The target was small, acid-soluble spore protein I from Bacillales, a short and largely helical protein. The chain modelled may be one domain of it.

Target sequence: MNISDLDLRAAIMHNMHGSSKEDVRHTIVDAISSREEKTLPGLGVLFELVWQQANEQEKEKMIEAIYQQVQ

The binder was a nanobody, a single antibody domain that reaches its target mainly through three loops, CDR1, CDR2 and CDR3. Residues are numbered sequentially along each chain, not by an antibody scheme.

Starting design: DVQLQESGGGSVQAGGSLTLSCTASGLTVRIFLMGWYRQAPGKERELIATISNDGTTNYKDSVQGRFIITRDNTGDNTKSTVTLQMNRLKPEDTAVYYCNTLHVVTRRETWGQGTRVTVSS

A model of the two together, with the target as the first chain:
């Protein structure tokens, strides 16, 4: 078993707890700008965190934005 | 990029103790899962202990109760030091021990150069 085989959601929560906004921003930008496929699951977990705290209006805006990009 | 500096290791008789240390530095060091692997002669490298930024640990069964991993995130320059206290050492713990970091979002890994531990009967 490798360190990368551990529960991704738990790893992110336990390692990003208390992170500054600057660290979060740098992490997102670095992951996206790398264009590496291996960053996609981690970005997905971050999206999940935002979605889970979003109200219905915020969720609809997120859906519309994605819908428009995939037309 | 993350940089790792390992220290510790050496030779000890069975029943003894050793402490390994690994210091990671970089922009997002606190967002790294850190841990230790070991590779005994003729064996595959195996993950033996991990520690999250918040101190949550996991251990391989073979070292549970004998090895203690701790993490110190003090300082404001993104350094993190992980210590592996190895107690009640056995000859089968003889291996090269590697510190490892994994950025939990980008999935990038950094490896230490390895630290030899020899446990004699």
């Amino acid at each position: 078993m490798n360190i990368s085989d551990l529960d991704l959601r738990a790893a992110i929560m336990h390692n990003m707890h208390g992170s500054s906004k600057e660290d979060v921003r740098h992490t997102i930008v670095d992951a996206i700008s790398s264009r590496e496929e291996k960053t996609l699951p981690g970005l997905g977990v971050l999206f999940e965190l935002v979605w889970q705290q979003a109200n219905e209006q915020e969720k609809e805006k997120m859906i519309e934005a994605i819908y428009q990009q995939v037309q | 990029d993350v940089q790792l500096q390992e220290s510790g290791g050496g030779s000890v008789q069975a029943g003894g103790s050793l402490t390994l240390s690994c210091t990671a530095s970089g922009l997002t060091v606190r967002i790294f899962l850190m841990g230790w692997y070991r590779q005994a002669p003729g064996k595959e490298r195996e993950l033996i202990a991990t520690i999250s930024n918040d101190g949550t640990t996991n251990y391989k069964d073979s070292v549970q109760g004998r090895f203690i991993i701790t993490r110190d995130n003090t300082g404001d320059n993104t350094k993190s030091t992980v210590t592996l206290q190895m107690n009640r050492l056995k000859p089968e713990d003889t291996a090269v021990y590697y510190c490892n970091t994994l950025h939990v979002v980008t999935r990038r890994e950094t490896w230490g150069q390895g630290t030899r531990v020899t446990v004699s009967s």

Everything below about structure and binding was calculated; none of it was measured at the bench.

In the starting pose, CDR3 lay along the target's helices. Its Val105 sat in a largely nonpolar spot formed by the target's Ile12, Thr27 and Gly42, with Val104 beside it against the target's Ala11, Ile12 and Asn15. Arg108 formed salt bridges with the target's Asp30 and Glu36. CDR2 covered the end of a helix, where the binder's Asp54 and Thr56 met the target's His14, and Asn53 bonded to the target's Asn15. Leu33 in CDR1 and the framework residues Tyr37 and Leu47 gathered around the target's Ile3. Each step below mutated the best design so far, called the parent sequence.

## Step 1: threonine 56 to histidine

The binder's Thr56, in CDR2, hydrogen-bonded to the target's His14 and packed against it. The mutation put an aromatic ring there instead. The predicted binding was about level with the parent sequence, which stayed unchanged. His56 still packed on the target's His14 but no longer hydrogen-bonded to it. One plausible reading is that ring contact made up for the lost bond.

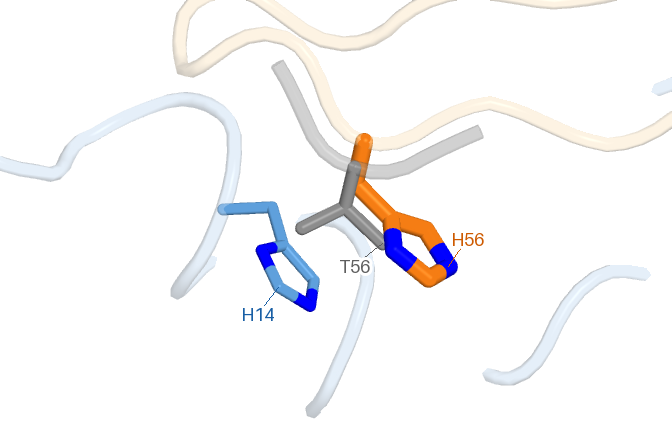
Close-up of threonine 56 to histidine, with the old side chain in gray, the new one in orange and the target's His14 in blue. Here and below, any dashes link polar atoms that lie close in one sampled model; the discussion ignores those that don't recur across predictions.

## Step 2: valine 105 to isoleucine

Val105, in the middle of CDR3, packed on the target's Ile12, Thr27 and Gly42. Isoleucine is also nonpolar, but slightly larger. The mutant was predicted to bind worse, so valine was kept. Yet Ile105 held all the old contacts and added the target's Leu43 and Leu46. Elsewhere, the binder's Arg108 lost its salt bridge with the target's Asp30. The contacts alone do not settle why the prediction fell.

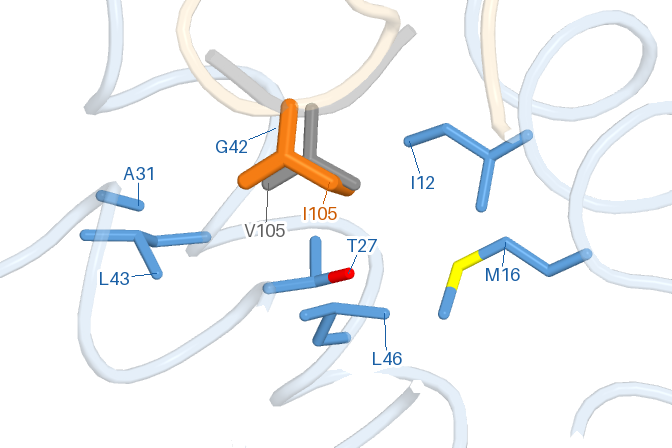
Close-up of valine 105 to isoleucine, with the target's Ile12, Thr27, Gly42, Leu43 and Leu46 among the residues drawn.

## Step 3: leucine 102 to methionine, histidine 103 to leucine, valine 104 to aspartate

These three mutations were neighbors in CDR3. Leu102 packed on the target's Ile3 and Ser4, His103 only grazed its Thr27, and Val104 packed on its Ala11, Ile12 and Asn15. Together they brought a large predicted loss, and the parent sequence stood. The model could no longer place the binder with confidence, so there were no new contacts to read. A negative charge at 104, facing partly nonpolar surface, is a likely contributor, but the three were not separated.

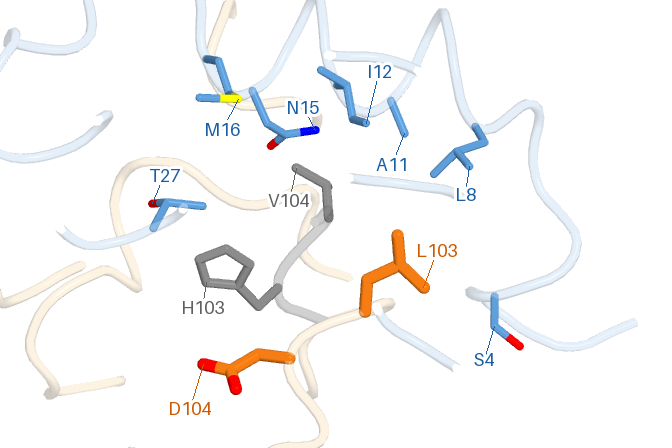
Close-up of valine 104 to aspartate and histidine 103 to leucine, laid onto the earlier design's pose, near the target's Ala11, Ile12, Asn15 and Thr27.

## Step 4: phenylalanine 32 to leucine, valine 104 to proline, arginine 107 to glycine

Phe32, in CDR1, made only slight contact with the target's Asn15. Val104 had the contacts just described. Arg107 hydrogen-bonded to the backbone of the target's Ser4 and packed on Ser4, Leu8 and Lys38. In silico, the triple mutant performed about as well as the parent sequence, and none of its changes was carried forward. Pro104 kept the target's Ala11 and Ile12 but lost Asn15, while Gly107, having no side chain, scarcely met Lys38. Tyr37 and Leu33 also let go of the target's Ile3. So much lost contact with so little effect suggests that Arg107's side chain contributed little, though a compensating gain cannot be excluded.

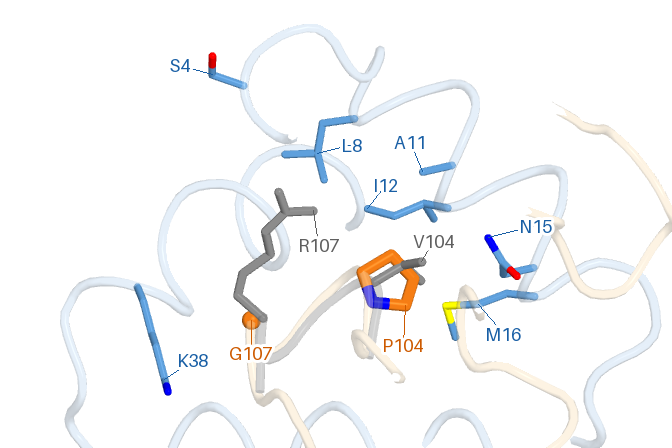
Close-up of valine 104 to proline and arginine 107 to glycine, with the target's Ser4, Leu8, Ala11, Ile12, Asn15 and Lys38 among the residues drawn.

## Step 5: aspartate 54 to leucine, leucine 102 to isoleucine, valine 105 to aspartate

Asp54, in CDR2, bonded to the target's His14 through both backbone and side chain, and packed on it. Leu102 lay on the target's Ile3 and Ser4, and Val105 on its Ile12, Thr27 and Gly42. The combination was predicted to bind far worse and was dropped. Again no reliable pose emerged. Two of the changes look costly on simple chemistry: leucine's side chain cannot hydrogen-bond to His14, and aspartate brings charge to a mostly nonpolar spot. Their shares cannot be told apart.

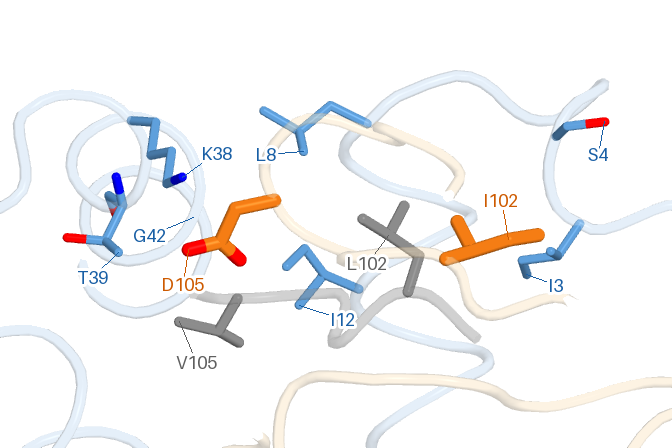
Close-up of valine 105 to aspartate and leucine 102 to isoleucine, with the target's Ile3, Ser4, Ile12 and Gly42 among the residues drawn.

## Step 6: phenylalanine 32 to leucine

This mutation now stood alone. Phe32 lightly touched the target's Asn15 from CDR1. The prediction did not meaningfully change, and phenylalanine remained in the parent sequence. Leu32 made the same light contact, which fits a position at the margin of the interface.

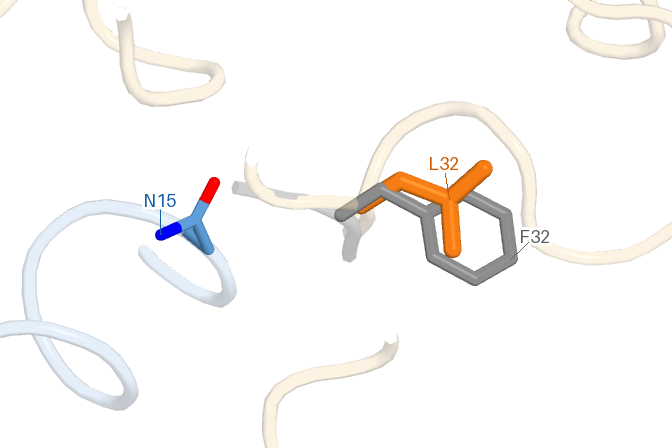
Close-up of phenylalanine 32 to leucine, with the target's Asn15 drawn.

## Step 7: aspartate 54 to tyrosine

Here Asp54, with its backbone and side-chain bonds to the target's His14, was changed by itself. Tyrosine is larger, aromatic and uncharged. It underperformed the parent sequence in silico, and aspartate stayed. Tyr54 turned to the target's Gly18, Ser19 and the backbone of Ser20, giving up His14 entirely. The binder's Ser52 also lost its hydrogen bond to the target's Asn15. Probably the bulkier side chain could not take aspartate's place beside His14, and its new contacts did not repay the loss.

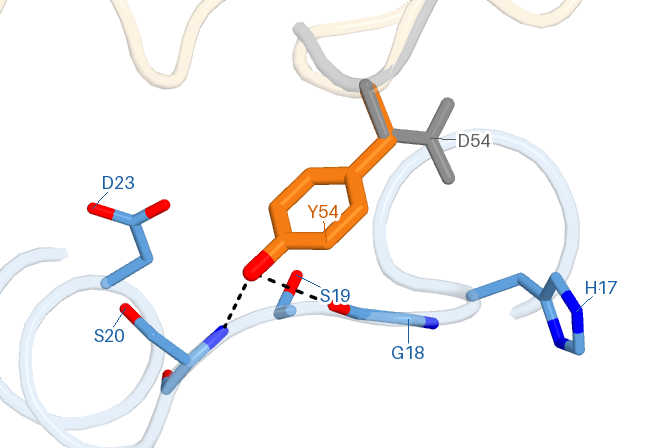
Close-up of aspartate 54 to tyrosine, with the old binder laid onto the new pose and the target's His17, Gly18, Ser19, Ser20 and Asp23 drawn.

## Step 8: threonine 106 to leucine

Thr106, in CDR3, packed on the target's Ala31. Leucine is larger and wholly nonpolar. The mutant outperformed the parent sequence in silico and replaced it, so Leu106 was carried forward. The new side chain packed on the target's Asp30 as well as Ala31. Tyr37 and Thr50 lost contacts with the target's Ile3, while Leu33 gained packing on its Asn15. The likeliest reason for the gain is the broader nonpolar cover over Ala31.

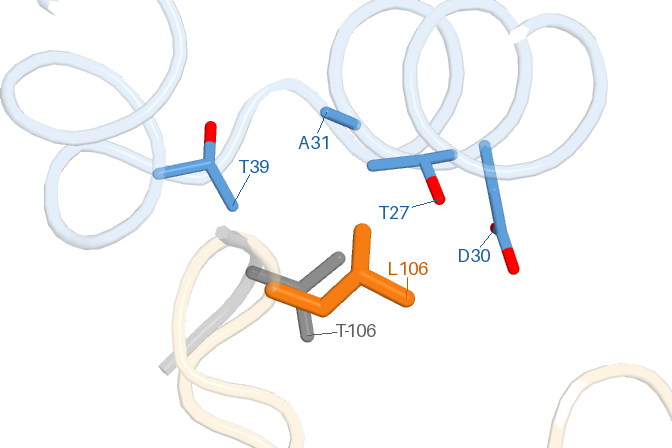
Close-up of threonine 106 to leucine, with the target's Thr27, Asp30, Ala31 and Thr39 drawn.

## Step 9: threonine 56 to arginine, arginine 107 to asparagine, arginine 108 to tyrosine

In the new parent sequence, Thr56 still bonded to and packed on the target's His14. Arg107 hydrogen-bonded to the target's Lys38 through its backbone and packed on it, and Arg108 held a salt bridge with Asp30. The triple mutant was predicted to bind worse and was set aside. Arg56 bonded to the target's His14 and His17, and Asn107 kept its hold on Lys38, but Tyr108 hardly reached Lys38 and the whole pose shifted. Losing the salt bridge is a reasonable suspect, since tyrosine carries no positive charge, but the trio was never split.

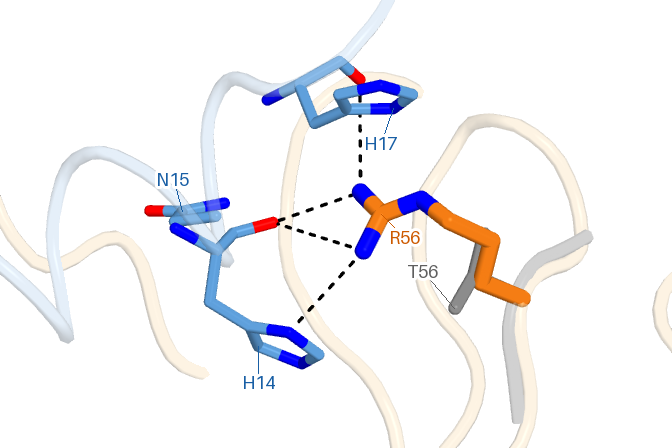
Close-up of threonine 56 to arginine, with the old binder laid onto the new pose and the target's His14, Asn15 and His17 drawn.

## Step 10: asparagine 58 to valine

Asn58, late in CDR2, had no steady contact with the target. Its replacement by valine left the predicted binding about the same, and the parent sequence was retained. Val58 made no lasting contact either, which probably explains the indifference.

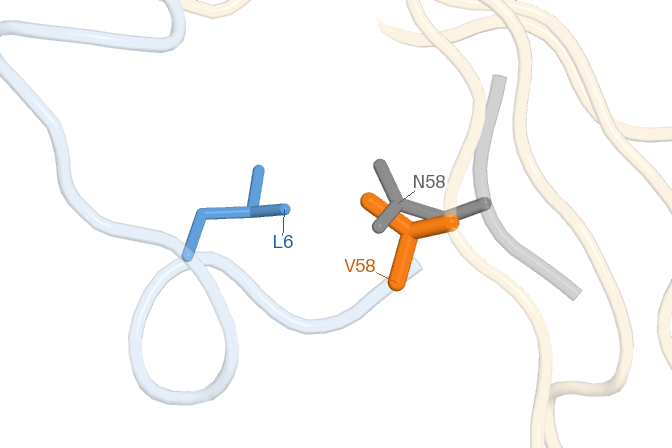
Close-up of asparagine 58 to valine, with the target's Leu6 drawn.

## Step 11: leucine 33 to isoleucine, threonine 56 to histidine

Leu33, in CDR1, packed on the target's Ile3 and Asn15, with a backbone hydrogen bond to Asn15. Thr56 had its usual bond and packing at His14. The pair came out roughly even with the parent sequence, and neither mutation was kept. Ile33 held the target's Ile3 and the backbone bond but no longer packed on Asn15, and His56 packed on His14 without bonding. Tyr37 returned to the target's Ile3, while Arg108 lost its salt bridge with Asp30. These gains and losses may have cancelled out.

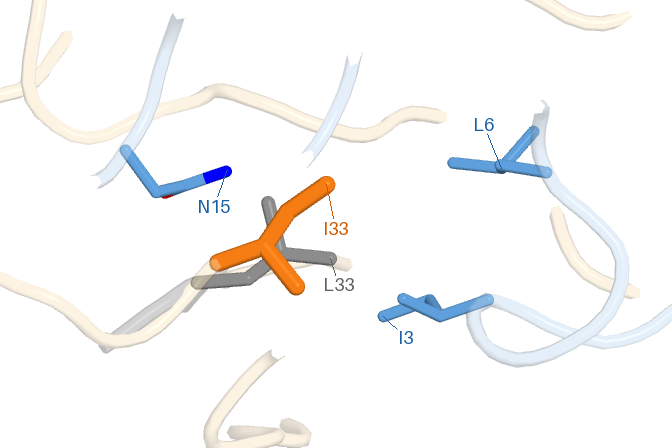
Close-up of leucine 33 to isoleucine, with the target's Ile3, Leu6 and Asn15 drawn.

## Step 12: threonine 28 to asparagine, phenylalanine 32 to leucine, threonine 56 to histidine

Thr28, in CDR1, packed on the target's Asp23. Phe32 barely met Asn15, and Thr56 bonded to and packed on His14. This trio gave a predicted gain, and all three mutations joined Leu106 in the parent sequence. Asn28 hydrogen-bonded to the target's Asp23, while Leu32 and His56 behaved as before. Asparagine's polar side chain suits an acidic neighbor, so it may have helped. It was never tested alone, however, and the credit belongs to the set.

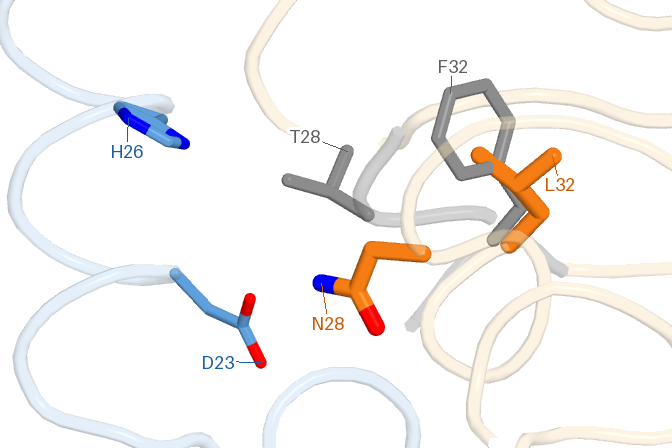
Close-up of threonine 28 to asparagine and phenylalanine 32 to leucine, with the target's Asp23 and His26 drawn.

## Step 13: aspartate 54 to histidine, histidine 56 to alanine, arginine 107 to aspartate

Asp54 bonded to the target's His14 and packed on His14 and His17. His56 also packed on His14, and Arg107 met Lys38. The predicted loss was large, and the parent sequence stood. His54 moved to the target's Gly18, Ser19 and Asp23, Ala56 was too small to do more than brush His14, and Asp107 kept only its backbone bond to Lys38. The weakened grip on His14 is the likely trouble, though no single mutation can be blamed.

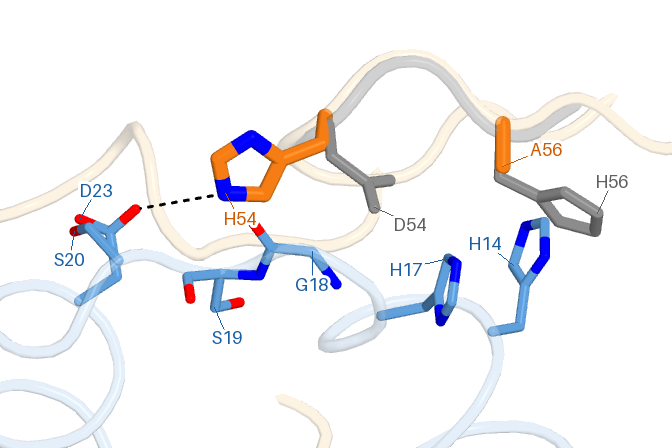
Close-up of aspartate 54 to histidine and histidine 56 to alanine, with the old binder laid onto the new pose and the target's His14, Gly18, Ser19 and Asp23 among the residues drawn.

## Step 14: serine 52 to alanine

Ser52, in CDR2, packed on the target's His14. Alanine removed only its hydroxyl group. The prediction held about steady, and serine stayed in the parent sequence. Ala52 packed on His14 just as before, so the hydroxyl was probably dispensable here.

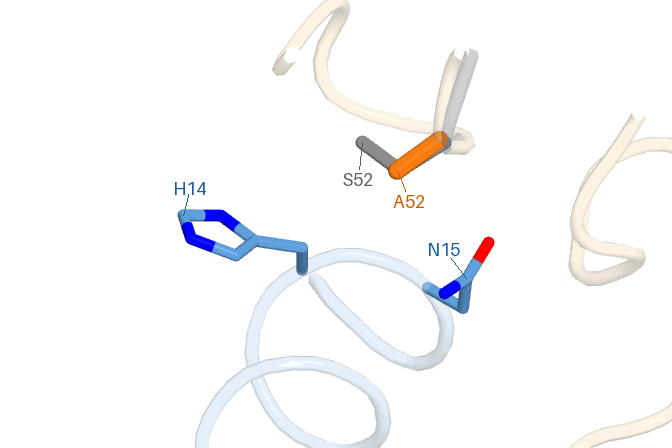
Close-up of serine 52 to alanine, with the target's His14 and Asn15 drawn.

## Step 15: threonine 50 to isoleucine, aspartate 54 to isoleucine

Thr50, at the start of CDR2, made marginal contact with the target's Ile3. Asp54 bonded to His14 and packed on His14 and His17. The double mutant was predicted to bind far worse, and neither change was adopted. The binder could not be placed reliably. Isoleucine's side chain cannot replace aspartate's hydrogen bond, which may be the larger problem, but the pair was not separated.

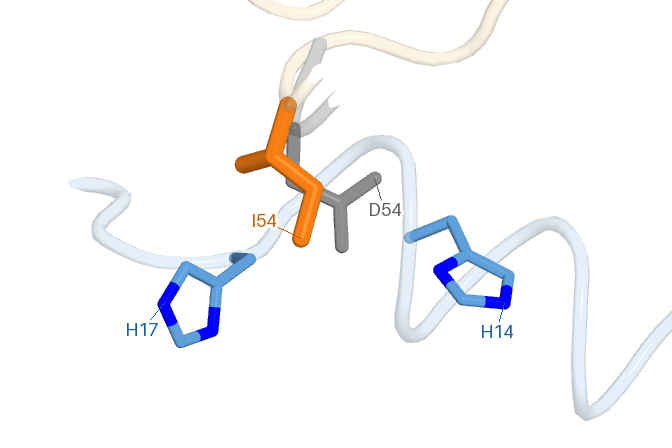
Close-up of aspartate 54 to isoleucine, laid onto the earlier design's pose, with the target's His14 and His17 drawn.

## Step 16: threonine 50 to serine, aspartate 54 to threonine, valine 105 to aspartate

Thr50 and Asp54 had the contacts just given, and Val105 still packed on the target's Ile12, Thr27 and Gly42. Another large predicted loss followed, leaving the parent sequence in place. Once more the model settled on no trustworthy pose. A charged side chain at 105 is a plausible cause, as is the loss of aspartate at 54.

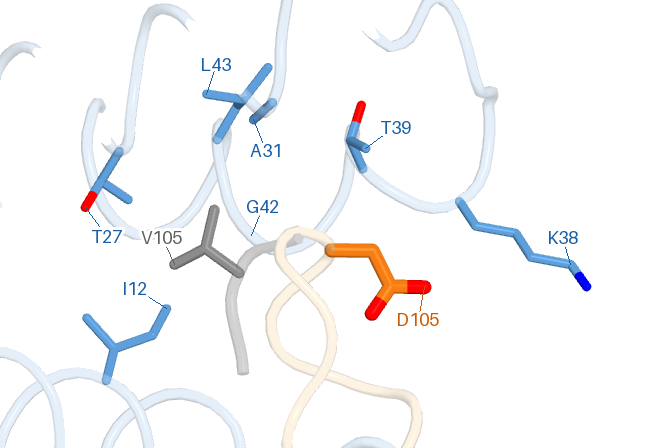
Close-up of valine 105 to aspartate, with the target's Ile12, Thr27 and Gly42 among the residues drawn.

## Step 17: leucine 33 to valine, asparagine 53 to tryptophan, leucine 102 to tyrosine

Leu33 packed on the target's Asn15 and bonded to it through its backbone. Asn53 bonded to Asn15 and to the backbone of His17, and Leu102 packed on Ile3. The trio fell far behind the parent sequence in silico and was rejected. Val33 moved to the target's Ile3, Trp53 spread over Asn15, His17 and Gly18, and Tyr102 covered Ile3 and Ser4. Meanwhile Asp54 lost its backbone pairing with His14. Tryptophan's bulk may have disturbed CDR2, but the mutations came together.

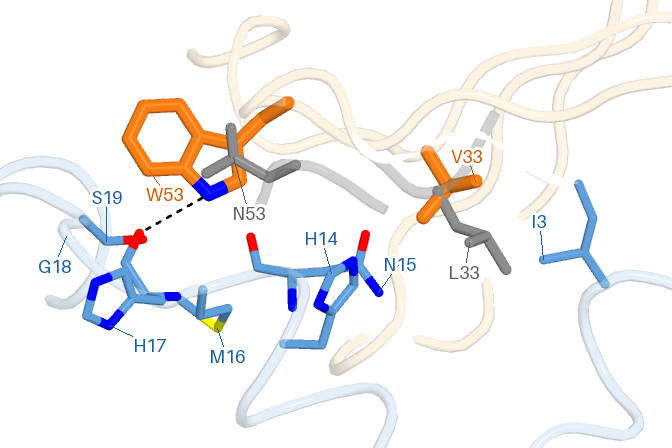
Close-up of asparagine 53 to tryptophan and leucine 33 to valine, with the target's Ile3, Asn15, His17 and Gly18 among the residues drawn.

## Step 18: leucine 33 to isoleucine, valine 105 to isoleucine

Leu33 again packed on and bonded to the target's Asn15, and Val105 packed on Ile12, Thr27 and Gly42. The pair was predicted to bind better, and both isoleucines entered the parent sequence. Ile33 packed on the target's Ile3 and Leu6, and Ile105 added Met16 and Leu46 to its old contacts. Some hydrogen bonds from Asn28 and Asn53 disappeared. Wider nonpolar contact probably outweighed them, though the pair's shares are unknown.

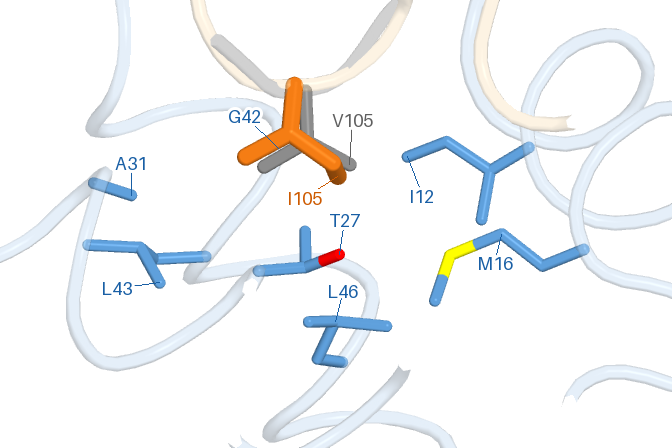
Close-up of valine 105 to isoleucine, with the target's Ile12, Met16, Thr27, Gly42 and Leu46 among the residues drawn.

## The final design

The last parent sequence was the best of the run, with a large predicted gain over the starting design. It carried Asn28, Leu32, Ile33, His56, Ile105 and Leu106.

Final design: DVQLQESGGGSVQAGGSLTLSCTASGLNVRILIMGWYRQAPGKERELIATISNDGHTNYKDSVQGRFIITRDNTGDNTKSTVTLQMNRLKPEDTAVYYCNTLHVILRRETWGQGTRVTVSS

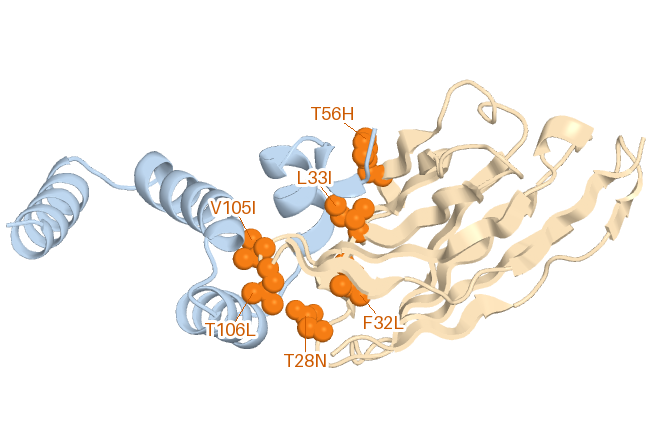
The whole final complex, with the target in pale blue, the binder in pale orange and the side chains that differ from the start as orange spheres.

## What this target wants from a binder

The predictions favor a nonpolar CDR3 center. Position 105 wants a branched nonpolar side chain against the target's Ile12, Thr27 and Gly42. Isoleucine lost alone in the original background but won later beside Ile33, so its value seems to depend on context. Aspartate at 105 appeared only in combinations that failed badly. Leucine at 106, over the target's Ala31, has the clearest support, having been tested alone.

At the target's His14, the predictions favor keeping Asp54. Tyrosine was worse by itself, and every other replacement came in a set that fared far worse. Histidine at 56 is acceptable beside it, and Ser52 can lose its hydroxyl.

Near the target's Ile3, isoleucine at 33 is a reasonable choice, though its gain came only with Ile105. Arg108 is worth keeping for its acidic partners, Asp30 and Glu36, although its one replacement was not isolated. Positions 32 and 58 tolerated change, and so did 107 in one combination. What to avoid, most of all, is charge at 105 and the loss of aspartate at 54.